Side-chain changes in a minibinder against a CRISPR type III-associated protein

The binder covered a pair of strands on the target, the loop between them, and a neighboring loop on either side. The target was a CRISPR type III-associated protein domain-containing protein, possibly just one domain of it. All structures and binding effects here were model predictions, and experiments might show something different.

Target sequence: MHKTRYNALSVAFQISPRGPLLIKAGGISANPTLPDMQFVRTYHPEKGETVYIPGSSLKGVVRGFVEKALRTLDDHTSWQWACPTFPDEDESCAKKLGKEENSATIYKNSCGACRLFGHTRLKGRVAFTDLLPVDEVKTEIRYGVAISRLSHAVAHGPFEMEVAVAGTFEGYLILENFELWQLGLLVLAFQGMNSGLLQIGFGKNRGFGEVAVQVQEARLDEVTSGMEIGLWRGLADFVSDEEKTRYGLSTTFTLNGMPDPLRTEPLGLYTRRIYDPKRWDEVAQRVTDKLGTT

Starting binder, 86 residues: MSAAERRLRELNRRSQALVREYEEWMRNGGRRDVRRRRELKRRYMELLRQFKEFRRKYPEEYIKMMDKSLNQGGKVNFNELFYPKN

Here is the predicted structure of the unmutated complex.
Amino acid sequence: MHKTRYNALSVAFQISPRGPLLIKAGGISANPTLPDMQFVRTYHPEKGETVYIPGSSLKGVVRGFVEKALRTLDDHTSWQWACPTFPDEDESCAKKLGKEENSATIYKNSCGACRLFGHTRLKGRVAFTDLLPVDEVKTEIRYGVAISRLSHAVAHGPFEMEVAVAGTFEGYLILENFELWQLGLLVLAFQGMNSGLLQIGFGKNRGFGEVAVQVQEARLDEVTSGMEIGLWRGLADFVSDEEKTRYGLSTTFTLNGMPDPLRTEPLGLYTRRIYDPKRWDEVAQRVTDKLGTT
Amino acid sequence: MSAAERRLRELNRRSQALVREYEEWMRNGGRRDVRRRRELKRRYMELLRQFKEFRRKYPEEYIKMMDKSLNQGGKVNFNELFYPKN
């Protein structure tokens, strides 16, 4: 039944370094003319080869933060829990549900982190695009000497790290057929980055990875039937009572009295509500306030 | 002991000495001792060049050492040699 598109949210956002940032390319470079640790690069149609933040890297960091929050709640009678980090652990959702074939049963019996981010048997509700530079990103070299922990901290040699120190990366967070508590957890992660509770990339314990996150625009698409400007519906609000039960959907996380959008647009069977940064800040506050009462 | 292993031991001894002298410099006034900073920076850059030469000659041995150290161990930050505030 999740083959029908009920709601979708697209959030355009920017990330800027507040200190040195490194999303490292694969292993140690064999080319002696390059830094030992390089910032990962991709091809940009207008800029050519450029540094970027892979969506998968950001998704993984956000997942780790959300898992810690869910483990603090630790309510296995609802979505408010997280299974072990590694999928081959006996208590992981991927392993416990490995032979299950019913998609509703898989979703219902998965933890909150797996419902949002997915596992081998479950497509997640959230996607992050790659974050590409909107302007020139300034990089510089940072210098150190490597130390072997296994050899009583014996020094192994100098190395170079390529870090981003200024500039802005932009991408999208995309949710489809989602429950509103899932958005709330993602908003908490963005707040974590802005408050310094969550760093991204390499060297978090060494003062790397402090960033600022700014939402530029959000677009909420809901089926037009039953849509109200001040009402944000979760997935449970679009499906039958039977489907709510089969999927174990939350019925207590509908949001009333939400801010008016900047504008609306018809989109076939859907109505699109568009939110600028100011209106989005109010949405974010309302969603996180609701998380605080569950 | 192979030629690669012998050279790596020599370079690692130099790295250890540099780390000790850098940490002493930081404890004993740091930025105010500009002459010592320039000397330590020069030695760091020369050692870096020697490790880049080792990486070129013995890439497998270099990658094995550095991958282990950077993924499992730590580092000593040397940025004070390169980015003085004054």

The binder had three helices followed by a tail containing a short strand. Each variant was built on, and compared with, the best design so far, called the reference.

The first variant, Q16H/R56K/F82Q, was predicted to bind much more weakly than the starting design. Q16 in helix 1 had hydrogen-bonded to the backbone of target A155, whereas histidine only rested against target I147. Position 56 grazed target P32 either way. In the tail, Q82 traded packing on target Y143 for contact with R142 and a bond to the I141 backbone. Since binder S15 also lost contact with A155, a loosened helix 1 was a plausible cause.

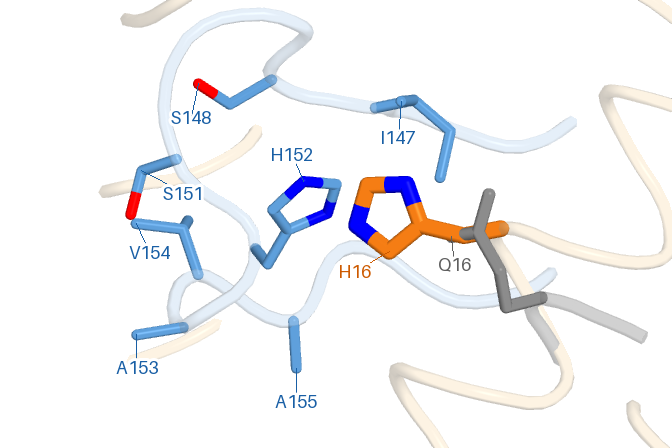
Q16H near target I147 and A155, with the old side chain in gray, the new one in orange and target residues in blue. In every panel, a dashed line is a polar contact in that particular model; the text goes by what most predictions agree on, which may be fewer bonds.

K52R/R55W, both in helix 2, gave weaker predicted binding. R52 kept the salt bridge to target E160. R55 had paired with target D36 and hydrogen-bonded to the backbone of S29, N31, P32 and L34. Tryptophan lay against that loop without those bonds, probably a poor trade, since arginine can donate to several oxygens at once.

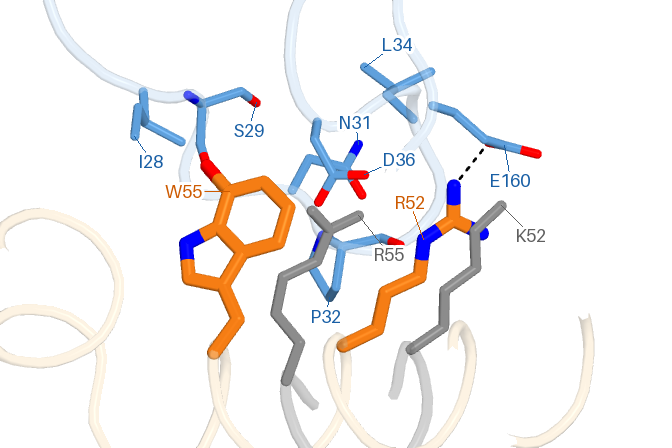
R55W and K52R with target S29, P32, D36 and E160.

With L47G/L48V/L70V/K75R, the binder was predicted to bind more weakly. V48 kept its contacts, but G47 hardly reached target P158, and V70 in helix 3 lost the leucine's packing on target M37, A146 and F159. In the binder's strand, R75 left target F159 and R206 and touched M37, M161 and F202. The loss of nonpolar packing likely contributed.

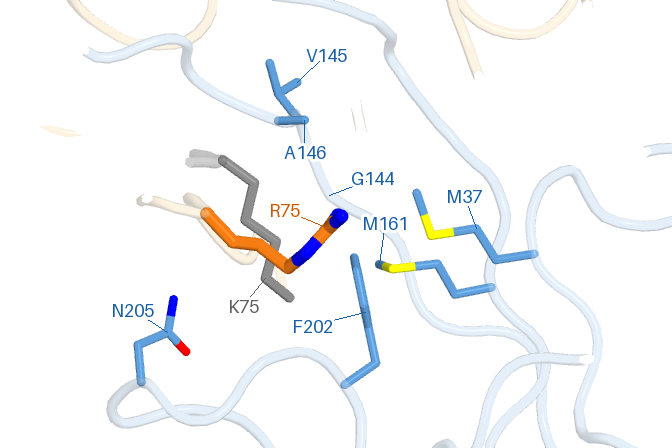
K75R among target M37, M161 and F202.

Y44F/R55Y/F78R also came out weaker in the prediction, and the binder shifted on the target. Without a hydroxyl, F44 in helix 2 could not bond to the backbone of target G144 and F159. Y55 bonded to the target's loop but lacked the D36 salt bridge. Tail residue F78 had packed on target G144 and V145 and paired backbones with Y143, and arginine did neither. With so much disturbed, no single change could be blamed.

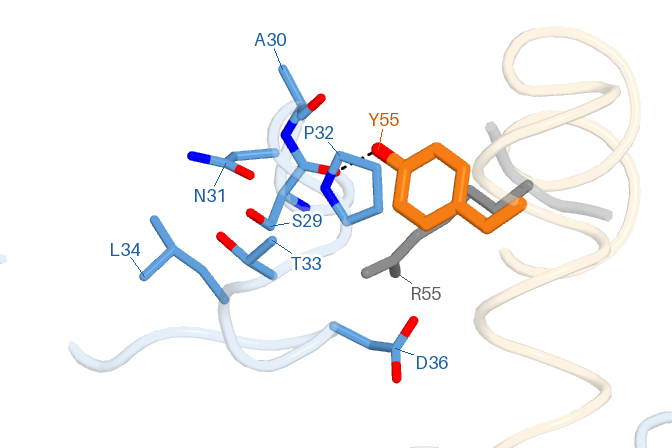
R55Y beside the target loop containing S29, A30 and D36.

Predicted binding was far weaker for G73F/F78E/F82Y. The variant could not be placed on the target with confidence, so its contacts were unknown. G73, at the end of helix 3, had bonded through its backbone to target R206, and a ring may not have fitted there. Glutamate at 78 would also have put a charge where phenylalanine had covered nonpolar V145 on the target.

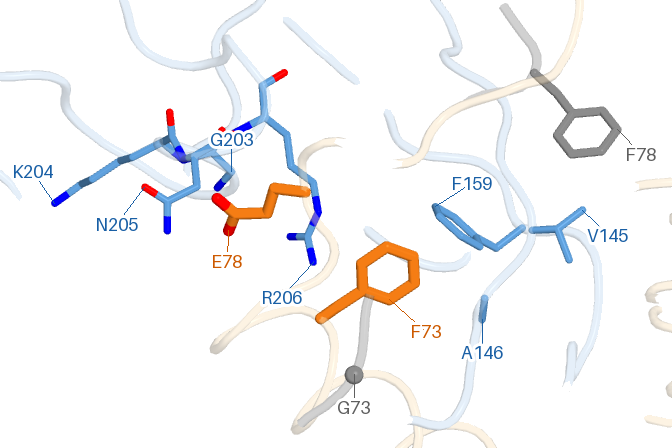
G73F and F78E laid onto the reference pose, near target V145 and R206.

The variant L70Y/F78M/F82L was predicted to bind more weakly. Y70 touched target K24, M37 and F202 instead of reaching A146 and F159. M78 still packed on target V145 but lost the backbone bond to Y143, while L82 stayed on Y143. This suggested that hydrophobic character alone was not enough, and that shape mattered too.

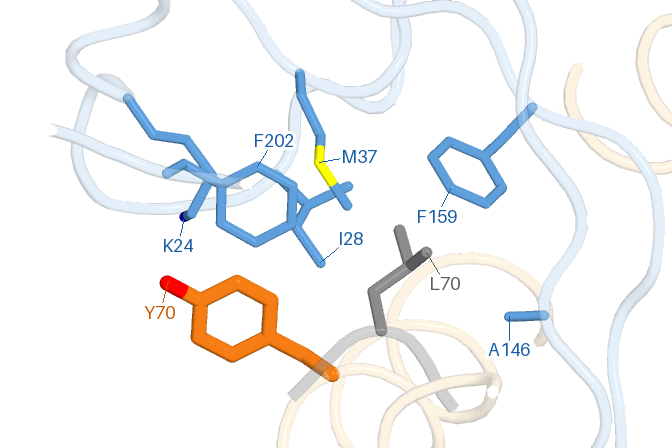
L70Y with target K24, M37, A146, F159 and F202.

N12Q/K52R/K75Y/N79S left predicted binding about the same. Q12 still touched target H156, R52 still paired with E160, and S79 kept the bond to the Y143 backbone. Y75 set a ring against target F159, F202 and R206, while binder N71 and G73 lost hydrogen bonds. The changes were either mild or offset one another.

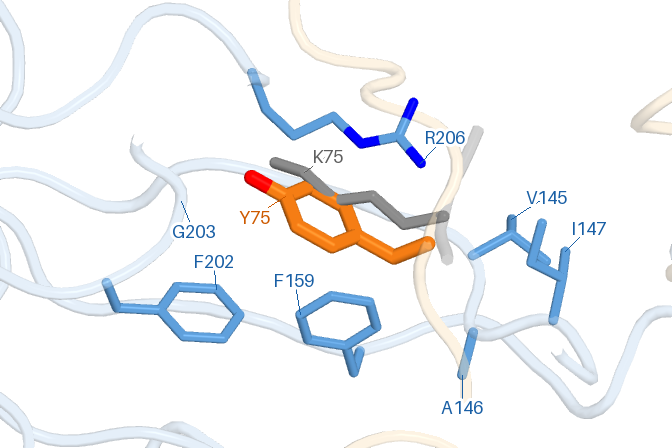
K75Y against target F159, F202 and R206.

Weaker binding was predicted for M65L/N71L/F78G/Y83R. In helix 3, the leucines gave up packing on target H156 and a bond to K24. In the tail, R83 let go of target I141 and Y143, and G78 lost the backbone bond and barely brushed the target's strand. Every changed position gave up contact, which probably explained the result.

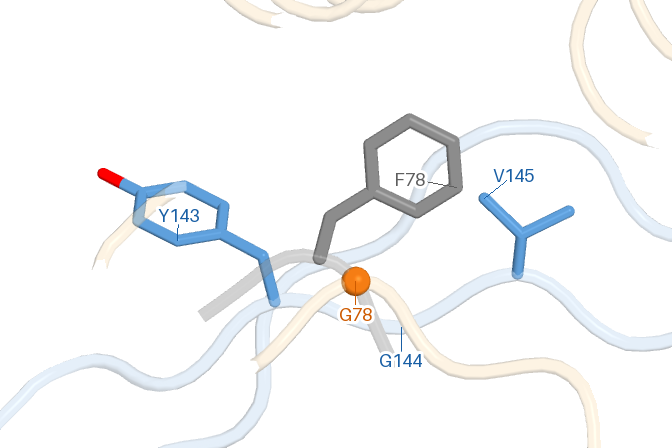
F78G beside target Y143, G144 and V145.

Q16E/R55F was likewise predicted to bind more weakly. E16 bonded to the backbone of target V154 instead of A155. F55 only skimmed target P32, with none of the arginine's polar contacts, again suggesting that a ring could not substitute there.

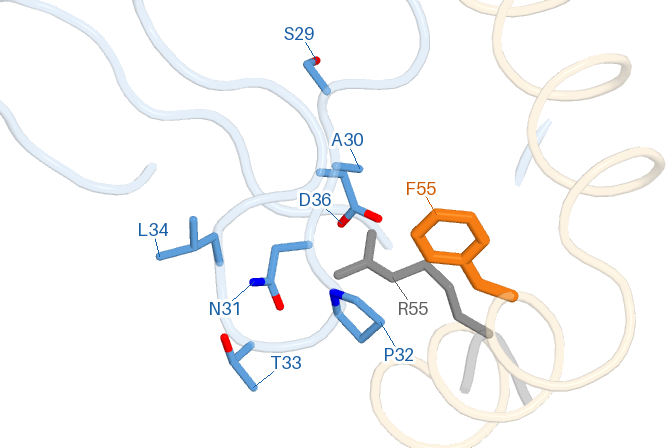
R55F near target S29, P32 and D36.

D67E/Q72K/K75F/F82Q was predicted to bind more tightly and became the reference. In helix 3, E67 loosened its contact with target I28, and position 72 remained marginal. F75 kept the lysine's contacts with target F159, M161 and R206 and added F202, G203 and F208. Binder F75 and N77 also gained hydrogen bonds with R206. Q82 bonded to the target's I141 backbone, as it had in the much weaker first variant. A better-filled nonpolar pocket at 75 was the likeliest explanation, although that change was never tested alone.

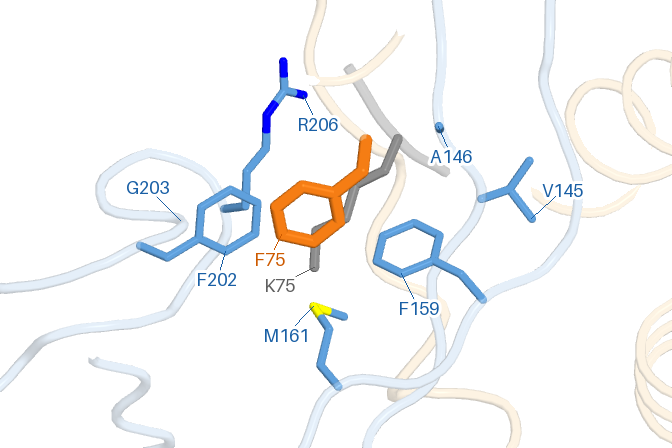
K75F among target F159, M161, F202, G203 and R206.

Adding L8H/S69I gave tighter predicted binding, and both changes were carried forward. L8 in helix 1 had made no lasting contact, while histidine hydrogen-bonded to target H156. S69 in helix 3 had bonded to that same residue, and isoleucine instead packed against target A146, I147, V154, A155 and H156. The two may have been complementary, one covering nonpolar surface and the other supplying a polar partner for H156.

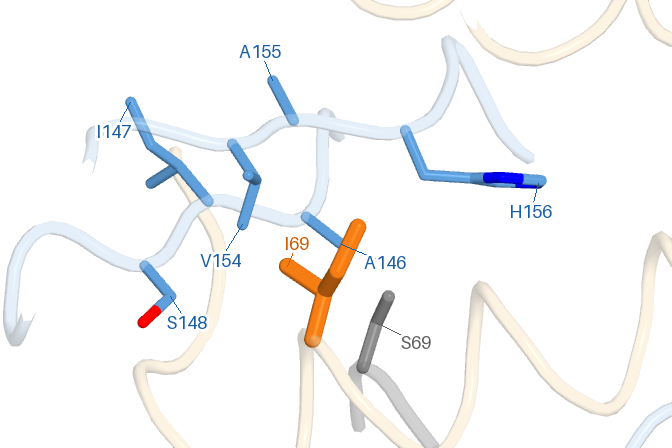
S69I with target A146, I147, V154, A155 and H156.

For N12S/Y44F/N79S, the prediction was tighter binding, making it the new reference. S12 kept the bond to the backbone of target A155 with less packing, F44 stayed on Y143 and P158, and S79 kept a bond to R142. Y44 had already lost its backbone bonds in the preceding reference, so its hydroxyl was probably dispensable by then. The contacts did not clearly explain the gain.

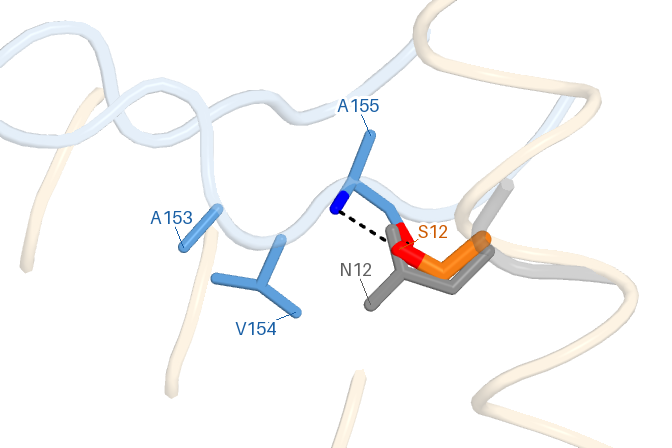
N12S next to target A153, V154 and A155.

S12K/S15L/E39D/R55F was predicted to bind far more weakly. K12 kept the bond to target A155, and position 39 had no stable contact before or after. L15 gained packing on target V145 and V154 but lost the serine's bond to the G157 backbone, and nearby binder H8 and Q16 lost hydrogen bonds too. F55 fell out of contact. Disturbing helix 1 may have compounded the loss of the arginine.

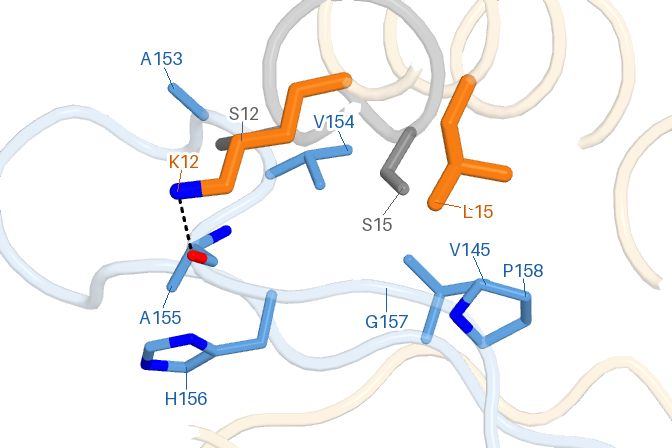
S15L and S12K near target V145, V154, A155 and G157.

V19K/I63L/G74S led to weaker predicted binding. K19 in helix 1 kept contact with target I147 but lost V145, and L63 packed on I28 and A30 as isoleucine had. S74 retained its backbone bond to target I147 and added a bond to R206, but binder G73 lost its own bond to R206, and binder E23 lost a salt bridge to target R149. A charge on the nonpolar patch or crowding at the glycine could have been responsible.

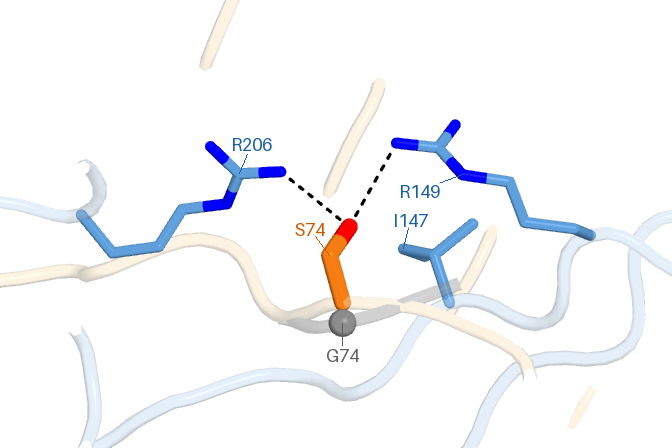
G74S with target I147, R149 and R206.

The best design overall therefore carried L8H/N12S/Y44F/D67E/S69I/Q72K/K75F/N79S/F82Q. It was predicted to bind much more tightly than the start, with a confidently modelled interface.

Final binder: MSAAERRHRELSRRSQALVREYEEWMRNGGRRDVRRRRELKRRFMELLRQFKEFRRKYPEEYIKMMEKILNKGGFVNFSELQYPKN

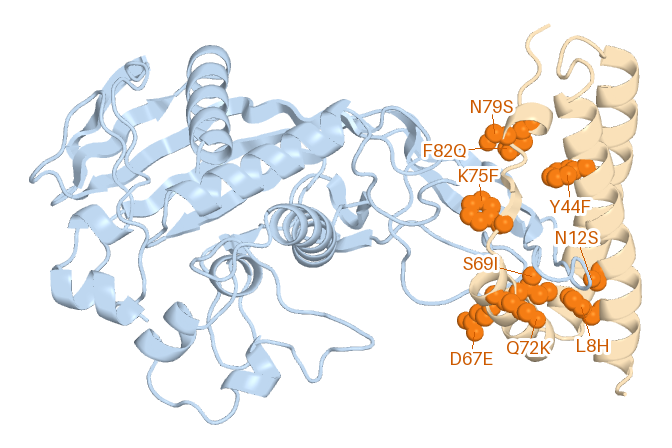
The final complex, with the target in pale blue, the binder in pale orange and side chains that differ from the start as orange spheres.

Although changes always came in groups, the predictions favored a consistent pattern. Arginine suited binder position 55, facing target D36 and the nearby loop backbone. Phenylalanine suited 75, against target F159, M161 and F202, and also 78, where binder residues 74, 76 and 78 paired backbones with the target. The preferred nonpolar side chains were isoleucine at 69, leucine at 47, 48 and 70, valine at 19 and phenylalanine at 44. Along helix 1, the predictions favored hydrogen-bonding residues (H8, S12, S15 and Q16) facing the target's A153 to G157 stretch. The changes to avoid, judging by the weaker predicted binders, were rings at 55, replacing F78 or Q16, shrinking or enlarging L70, a charge at 19, and side chains in place of G73 or G74.